# Shaping an antibody against a bacterial nuclease domain

The target is a bacterial Phage-Barnase-EndoU-ColicinE5/D-RelE like nuclease 3 domain-containing protein, possibly just one domain of it.

Target sequence: MHESVLSRNGVPIRLTDERWAHITEEHCELAGMRLEALETVSNPSRILAGGDGELLAVREISANKHLVVVYREFENDGFIITAFLTSKTKSLNGRTQLWPS

Starting antibody Fv: VH: QVQLKESGPGLVAPSQSLSITCTVSGLSLRNNALNWVRQPPGKGLEWLGMIWYNDQTEYNSTLKSRLSISKDNSKSQIFLKMNSLQTIDDARYYCVRYNLATGALDYWGQGTLVTVSA VL: QAVVTQESALTTSPGETVTLTCRSSTGAITKSNNVNWVQEKPDHLFTGLIGATSRRLPGVPARFSGSLIGDKAALTITGAQTEDEAIYFCALALDKQWVFGGGTKLTVL

This is the structural model for those sequences.
């Protein structure tokens, strides 16, 4: 039904089957990468600020290919909103880096 | 309501070690990051280091050889140990929460004054 | 060692707009530096105002805003109030460390 991983801040972040299906409908290149998305939340290379309180966990999964997982974190729980692959690191580098500090 | 309260020895002899405790209420150390910051008398602020929920630490690189930060989740306490104190270490020492979600050093304790005197 | 520089003192009047700045010896300040602004009131009462360069913390009045202007970070108080008289520190995240500015004493007359 759903899986959770601890964020870099120790907060459980959930991903439901329904949410993953919506994500892969919008981003078909992510098919089969559910575990990589969860791993990116728990073990990112960096965490960036989104536009409206969301967080972006980023991890390079292969040369010039980055998995970005967008999530929300509340005091005691959170959830994955969406994810995508990108090679465009310049747009990521322009965001506030929340971790590592 | 969140409260951070530092307690320490007040007076320390030169070359001795400092131990300070921050007692935290209203937050769980199991999902929060905490920092130590000091302010020498009449001067600005100096960051000392931090500890993450999983005990990973980061330290001010110029002070790293003298610092140790640890915690006890069950007691809701964060600890600072600093070795080889000299008079330049006179300061008010603060416990500070880093809120990853906002990127902010948002909650500050009242601080505890430490004086190094011969 | 990175040095973060702020105005030592500024004076304003109630209702005026005042801008405090923060500069780094290492180069232009960017969003990656996660600029924080912190207010110190007597006696040693510290309160966070801004995180992530421009994000106002809960309970902070809307007159406070954080931004980047050129190569500096800025805290702008639009319509200063007498209770805004305080010392304001900026802090930058640099190489897994926090570096604080020297603080700006704001007087509101």
């Amino acid at each position: 039904m759903h899986e959770s991983v601890l964020s870099r801040n120790g907060v459980p972040i959930r991903l439901t089957d329904e949410r993953w299906a919506h994500i892969t409908e919008e981003h078909c290149e992510l098919a089969g990468m559910r575990l990589e998305a969860l791993e990116t939340v728990s073990n990112p290379s960096r965490i960036l600020a989104g536009g409206d309180g969301e967080l972006l966990a980023v991890r390079e999964i292969s040369a010039n290919k980055h998995l970005v997982v967008v999530y929300r974190e509340f005091e005691n729980d959170g959830f994955i909103i969406t994810a995508f692959l990108t090679s465009k690191t310049k747009s990521l580098n322009g965001r506030t880096q929340l971790w590592p500090s | 309501q969140v409260q951070l309260k530092e307690s320490g020895p007040g007076l320390v002899a030169p070359s001795q070690s400092l131990s300070i405790t921050c007692t935290v209420s209203g937050l769980s150390l199991r999902n929060n990051a905490l920092n130590w910051v000091r302010q020498p008398p009449g001067k600005g602020l100096e960051w000392l280091g931090m500890i993450w929920y999983n005990d990973q630490t980061e330290y001010n690189s110029t002070l790293k050889s003298r610092l140790s930060i640890s915690k006890d989740n069950s007691k809701s306490q964060i600890f600072l140990k600093m070795n080889s104190l000299q008079t330049i270490d006179d300061a008010r020492y603060y416990c500070v929460r880093y809120n990853l979600a906002t990127g902010a050093l948002d909650y500050w304790g009242q601080g505890t004054l430490v004086t190094v005197s011969a | 060692q990175a040095v973060v520089t702020q105005e030592s003192a500024l004076t304003t009047s109630p209702g005026e707009t005042v801008t405090l700045t923060c500069r780094s010896s290492t180069g232009a300040i960017t969003k990656s530096n996660n600029v924080n602004w912190v207010q110190e009131k007597p006696d040693h009462l510290f309160t966070g105002l801004i995180g992530a360069t421009s994000r106002r913390l809960p309970g902070v009045p809307a007159r406070f805003s954080g931004s980047l202007i050129g190569d500096k970070a800025a805290l702008t108080i639009t319509g200063a109030q007498t209770e805004d008289e305080a010392i304001y520190f900026c802090a930058l995240a640099l190489d897994k460390q926090w570096v604080f500015g020297g603080g700006t004493k704001l007087t509101v007359l």

The site has two main parts: a turn around R8 and N9, with E75 nearby, and the C-terminal stretch from T96 to S101. The heavy chain (VH) covers the turn and reaches L98 and W99, while the light chain (VL) meets the C-terminal stretch.

Antibody residues carry a VH or VL label, and unlabelled residues belong to the target. Numbering is sequential along each chain and follows no antibody scheme. All structures and outcomes here are model predictions, so experiments could tell a different story. Each round mutates the best design so far and is compared with it.

## The heavy chain at the turn and L98

### Round 1

Problem: VH Y53, in CDR-H2, lies against R8, N9 and G10. What does VH Y53K do?

Solution: The design ranks far lower, and the model finds no convincing way to dock it. Lysine probably fails to replace the ring's broad surface, and it brings a positive charge close to R8.

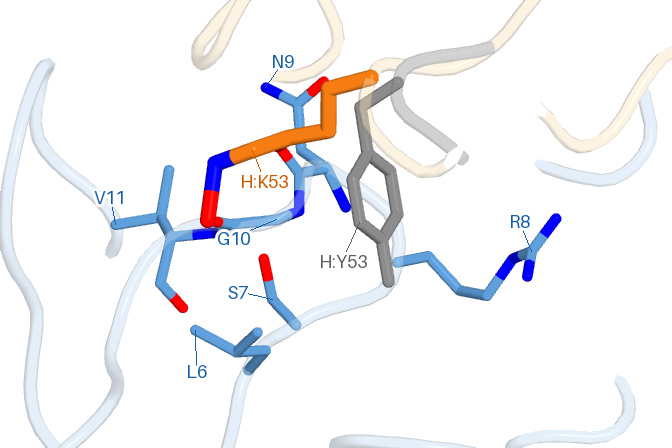
VH Y53K beside target R8, N9 and G10, with the old side chain in gray, the new one in orange and the target in blue. The close-ups each come from a single predicted structure, whose polar contacts are dashed; a bond that most other predictions lack is treated as absent in the text.

### Round 2

Problem: VH L100, in CDR-H3, rests on N9 and L98. How does the more flexible side chain of VH L100M fare?

Solution: The ranking holds about level, so leucine stays. Methionine keeps N9 and trades L98 for I47, suggesting that either hydrophobic side chain can fill this space.

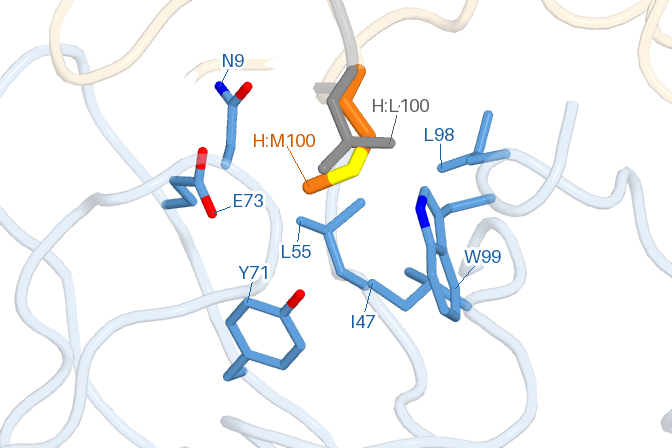
VH L100M with target N9, I47, L55 and L98.

### Round 3

Problem: VH Y98, also in CDR-H3, hydrogen bonds to the backbone of target L98. What follows from VH Y98T?

Solution: This variant ranks much lower and has no reliable binding pose. Threonine has a hydroxyl too, but likely holds it too close to its own backbone to reach the target.

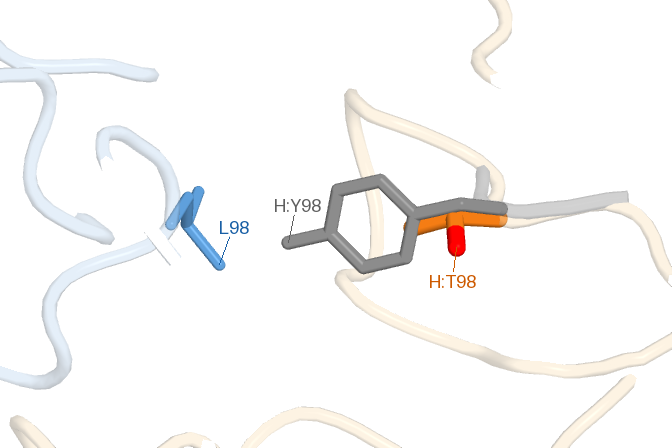
VH Y98T near target L98, with the variant laid onto the earlier design's pose.

## CDR-L3 and the heavy-chain loops

### Round 4

Problem: VL A93, in CDR-L3, sits against the terminal S101. Does the polar VL A93N change things?

Solution: The rank hardly moves, and alanine is retained. Asparagine keeps the contact and hydrogen bonds to the S101 backbone, and VH Y98 now touches S101 too. However, VL K96 loses its backbone bond to that residue, so gains and losses may cancel.

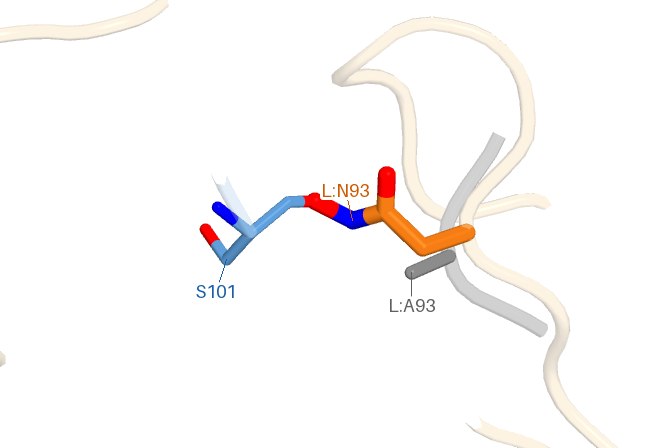
VL A93N beside target S101.

### Round 5

Problem: VH Y53 covers R8 to G10, and VL A93 touches S101. What happens with VH Y53D and VL A93Y together?

Solution: The pair ranks far lower, leaving the docking uncertain. Losing the VH ring is a plausible cause given round 1, but a bulky tyrosine could also crowd S101. This round cannot separate the two.

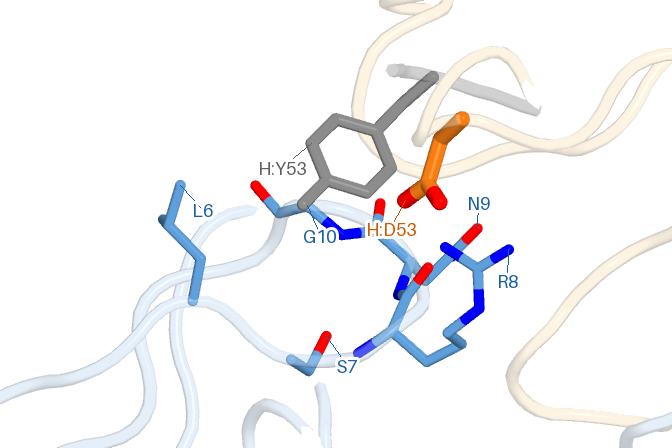
VH Y53D near target R8, N9 and G10, with the variant laid onto the earlier design's pose.

### Round 6

Problem: VH G26, in CDR-H1, only grazes E75. Does VH G26S matter?

Solution: It ranks about the same and is not carried forward. Serine makes no lasting contact with the target, as might be expected at the edge of the interface.

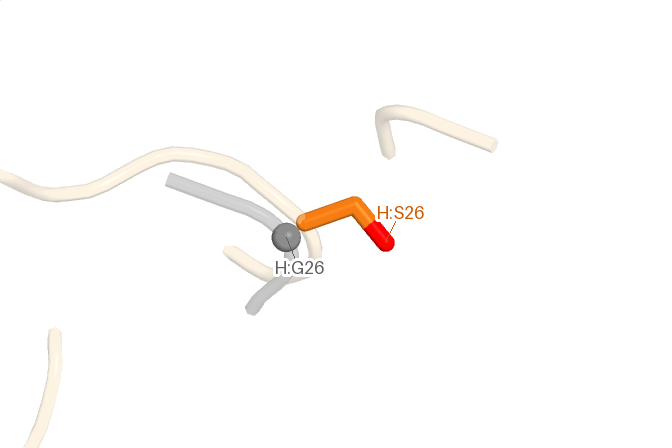
VH G26S, with no target residue close enough to be drawn.

### Round 7

Problem: VH Y98 bonds to the backbone of target L98. How does the hydrophobic VH Y98L compare?

Solution: Far lower is the verdict, with no dependable pose. Leucine cannot make the side-chain hydrogen bond. Taken with threonine, this suggests that the position needs tyrosine's combination of ring, reach and polar tip.

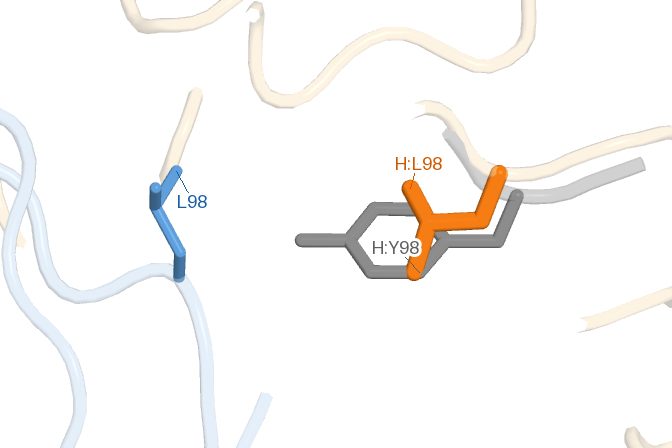
VH Y98L near target L98.

## Around R8, T96 and N9

### Round 8

Problem: VH N54, in CDR-H2, makes only slight contact with R8. What does VH N54D bring?

Solution: The design ranks higher and becomes the best design so far. Aspartate forms a salt bridge with R8, and VH L100 picks up contact with L55. The likely benefit is the added negative charge, which complements arginine with almost no change in shape.

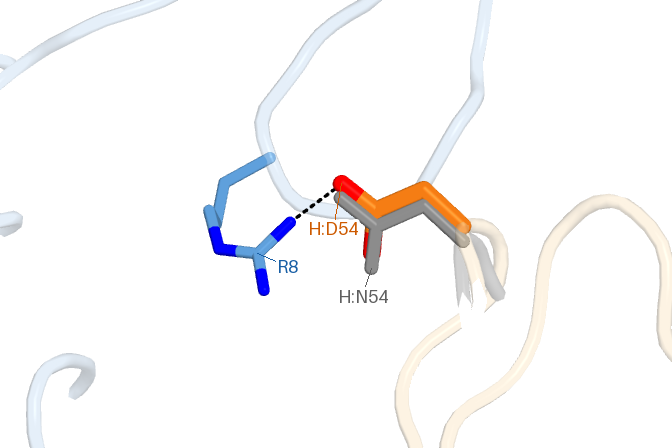
VH N54D beside target R8.

### Round 9

Problem: VL K31, in CDR-L1, brushes the stretch from G94 to Q97. What is the effect of VL K31Y?

Solution: The ranking is essentially unchanged, so lysine remains. Tyrosine skims the same residues just as lightly, and neither side chain appears to contribute much.

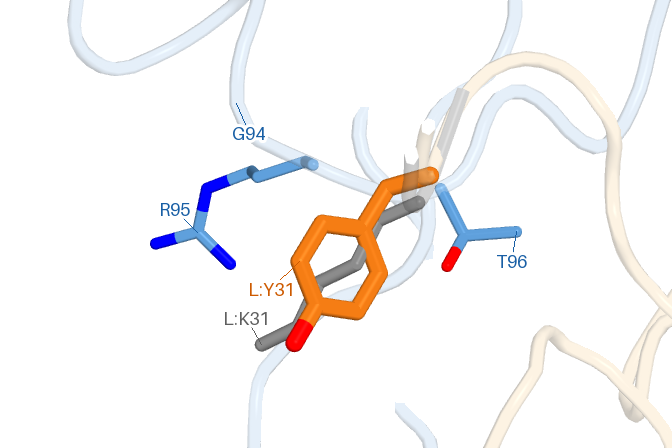
VL K31Y near target G94, R95 and T96.

### Round 10

Problem: VH D54 now forms a salt bridge with R8. Where does VH D54H leave the design?

Solution: It ranks much lower. Histidine has no stable contact with the target, and VH W52 also loses its packing against R8. The aspartate may therefore both attract the arginine and hold it against the tryptophan.

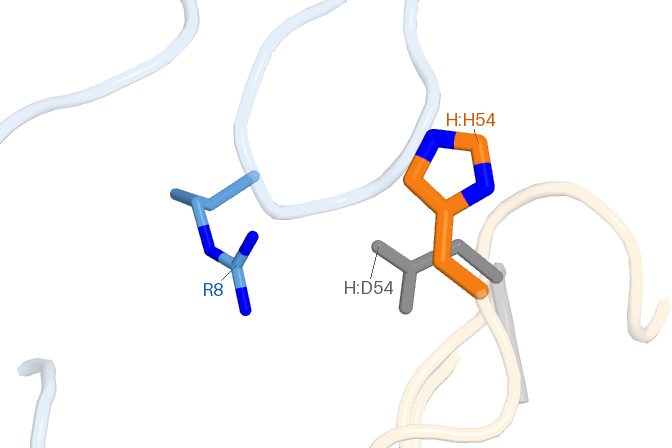
VH D54H near target R8.

### Round 11

Problem: VH N32, in CDR-H1, lightly touches N9. How does VH N32A turn out?

Solution: The variant ranks lower. Alanine still grazes N9, but its neighbors shift: VH N31 loses V11, while VH R30 gains a hydrogen bond to the G10 backbone. Asparagine may help shape the loop, though the contacts give no clear explanation.

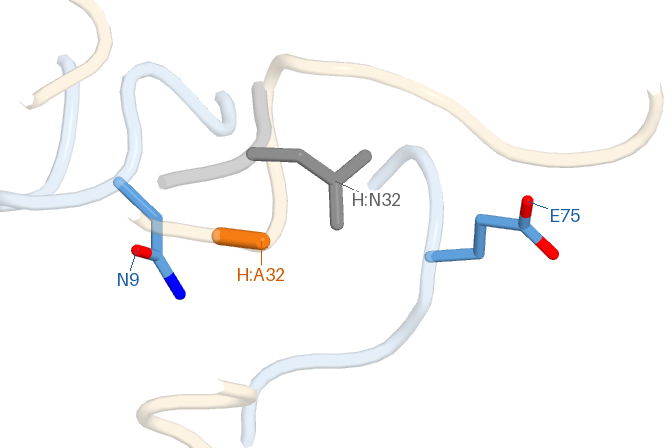
VH N32A with target N9 and E75.

### Round 12

Problem: VH N31 hydrogen bonds with N9, N76 and the E75 backbone, and lies against G10 and V11. VH A33 just reaches N9. What comes of combining VH N31D and VH A33F?

Solution: Together they rank far lower, and the model cannot place the antibody with confidence. Aspartate lacks asparagine's side-chain hydrogen bond donor and brings negative charge near E75, while phenylalanine may be too large beside N9. Either or both could be responsible.

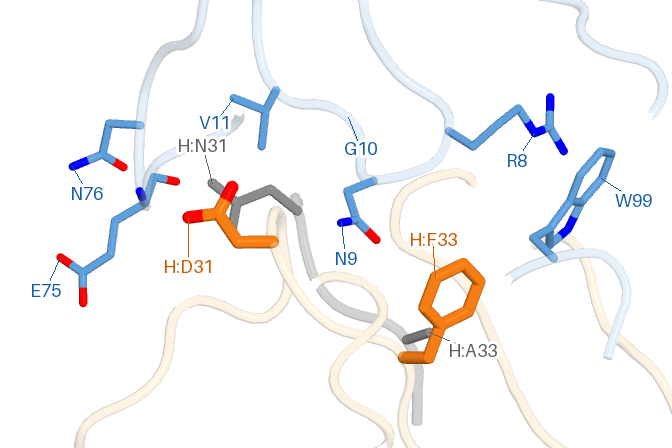
VH N31D and VH A33F near target N9, G10, V11, E75 and N76.

## CDR-H3, CDR-L3 and CDR-H2

### Round 13

Problem: In the best design so far, VH L100 nestles against I47 and L55. What does the shorter VH L100V do?

Solution: It ranks lower. Valine touches N9 and I47, and VH N31 loses its hold on N9, V11 and E75. A new salt bridge from VH R97 to E75 and contact between VL K31 and T96 do not compensate. Since methionine is tolerated, valine probably lacks the reach to fill this space without shifting the interface.

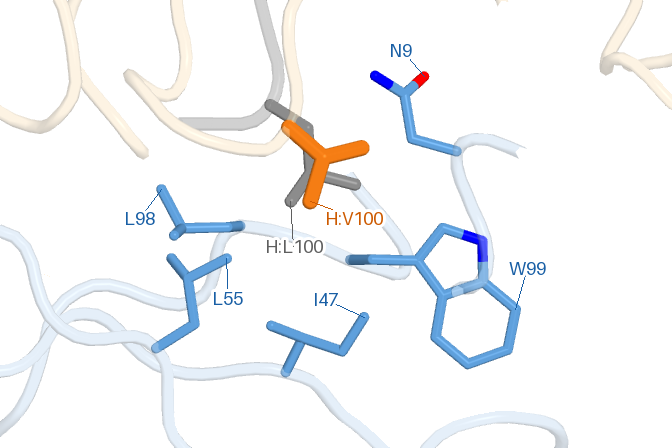
VH L100V with target N9, I47, L55 and L98.

### Round 14

Problem: VL A93 rests against S101. How does the branched VL A93V compare?

Solution: The design ranks lower. Valine still touches S101, and VH E58 gains a hydrogen bond there, but VL K96 loses its backbone bond to S101 and VH L100 leaves I47 and L55. Asparagine costs the same backbone bond without a penalty, so that loss alone is an unlikely cause. Branching so near the backbone may fit poorly here.

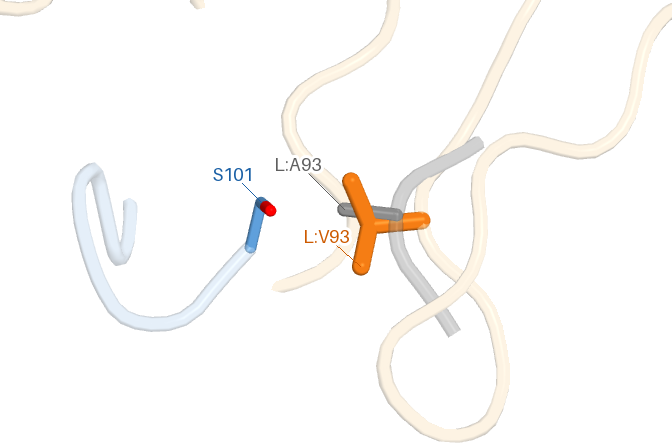
VL A93V beside target S101.

### Round 15

Problem: VL K96, in CDR-L3, leans on P100 and makes a backbone-to-backbone hydrogen bond with S101. What happens with VL K96G?

Solution: This ranks higher and joins VH N54D in the best design so far. The backbone bond survives, while the packing on P100 goes, as do the contacts of VH L100 with I47 and L55. The contacts do not explain the gain, although shedding a long side chain may give the target's tail more room.

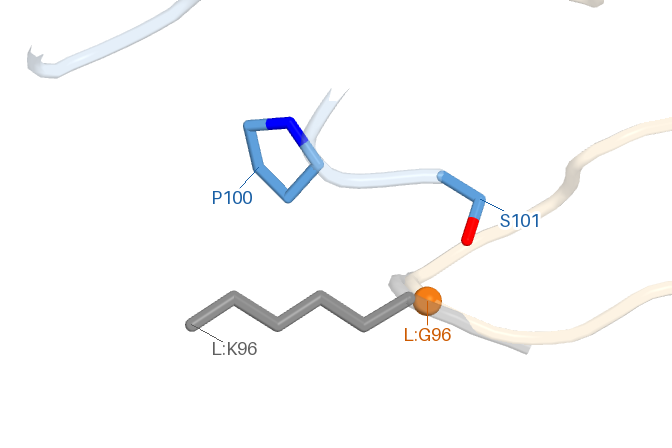
VL K96G beside target P100 and S101.

### Round 16

Problem: VH Y98 bonds to the backbone of target L98, and VL G96 to that of S101. What do VH Y98N and VL G96P do together?

Solution: The combination ranks far lower and yields no trustworthy pose. Both earlier replacements of this tyrosine have the same result, so its loss could be enough. Proline also stiffens the loop and has no backbone NH to donate, but its own effect is unknown.

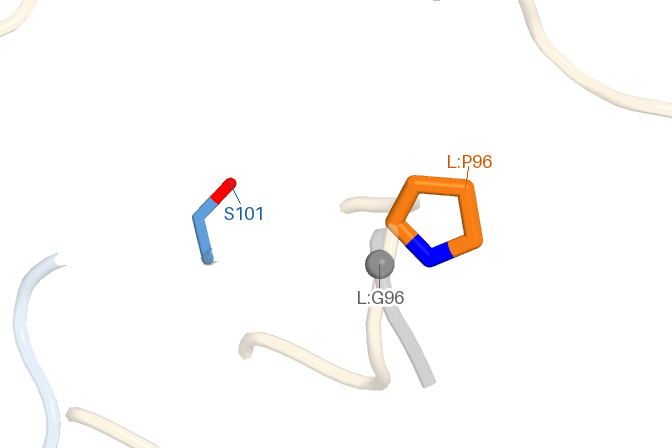
VL G96P near target S101.

### Round 17

Problem: VH Q56, in CDR-H2, hydrogen bonds to R8, and VL A93 contacts S101. How do VH Q56E and VL A93G fare as a pair?

Solution: They rank far higher, and both enter the best design so far. Glutamate gives R8 a second salt bridge, while the new glycine only brushes S101. VL K31 and VL S32 gain backbone-to-backbone bonds with T96 and Q97 respectively, and VL R55 bonds to the G50 backbone. VL G96 loses its bond with S101.

Better charge pairing and a closer fit of the light chain are both plausible reasons. Neither mutation is tested alone, so they share the credit.

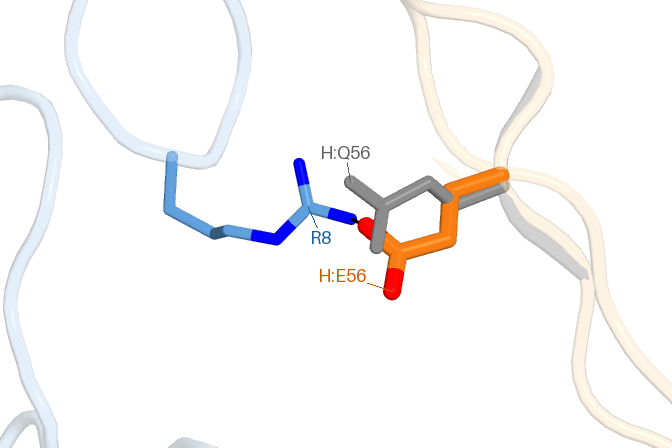
VH Q56E beside target R8.

### Round 18

Problem: VL G96 now sits only loosely against P100 and S101. What does VL G96A change?

Solution: The two designs rank about equally, and glycine stays. Alanine restores the backbone bond with S101 to no clear benefit. Either small residue seems to suit this position.

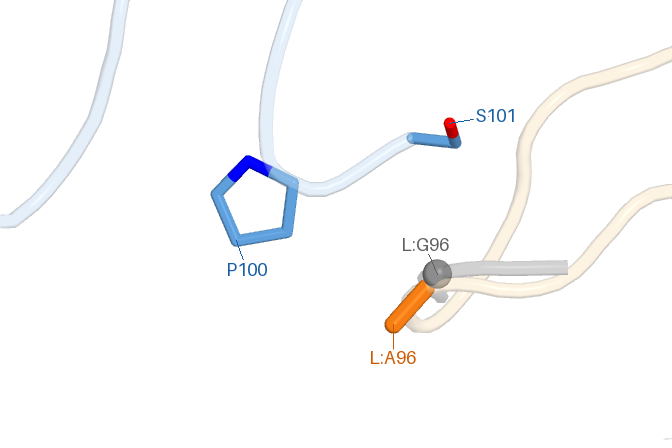
VL G96A beside target P100 and S101.

## The whole interface

The best design overall comes from round 17 and carries VH N54D, VH Q56E, VL A93G and VL K96G. It ranks far higher than the start, and its interface is predicted with confidence.

Final antibody Fv: VH: QVQLKESGPGLVAPSQSLSITCTVSGLSLRNNALNWVRQPPGKGLEWLGMIWYDDETEYNSTLKSRLSISKDNSKSQIFLKMNSLQTIDDARYYCVRYNLATGALDYWGQGTLVTVSA VL: QAVVTQESALTTSPGETVTLTCRSSTGAITKSNNVNWVQEKPDHLFTGLIGATSRRLPGVPARFSGSLIGDKAALTITGAQTEDEAIYFCALGLDGQWVFGGGTKLTVL

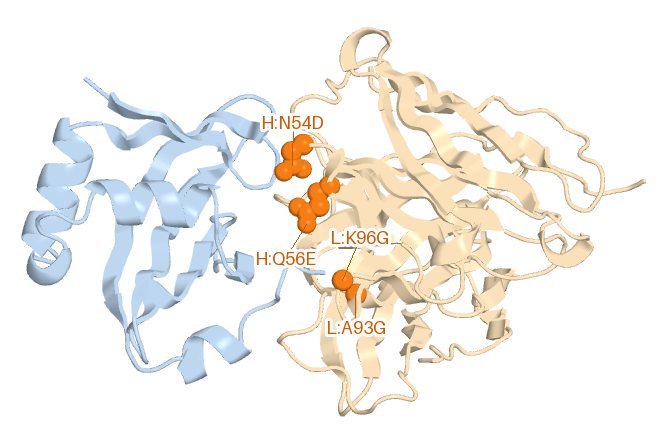
The whole final complex, with the target in pale blue, the antibody in pale orange and the side chains that differ from the start as orange spheres.

## What this target wants from a binder

At R8, the predictions favor acidic side chains backed by aromatic rings. VH D54 and VH E56 supply the salt bridges, while VH W52 and VH Y53 pack against the arginine. The evidence is clearest for the aspartate, which is tested alone. Avoid histidine at VH 54 and lysine at VH 53.

Around N9, they favor keeping the asparagines of CDR-H1: VH N31 bonds to N9, E75 and N76, and VH N32 may support the loop. In CDR-H3, VH 98 calls for tyrosine to reach the backbone of target L98, and threonine and leucine are poor substitutes. VH 100 needs a hydrophobic side chain with some length, so leucine or methionine is preferred over valine.

Along the target's tail, the modelled grip depends heavily on backbone hydrogen bonds, from VL K31 to T96, VL S32 to Q97 and VL L94 to S101, with packing from VL N34 and VL W98. The predictions favor leaving room here: glycine or alanine at VL 96, and a small residue at VL 93, where valine is best avoided.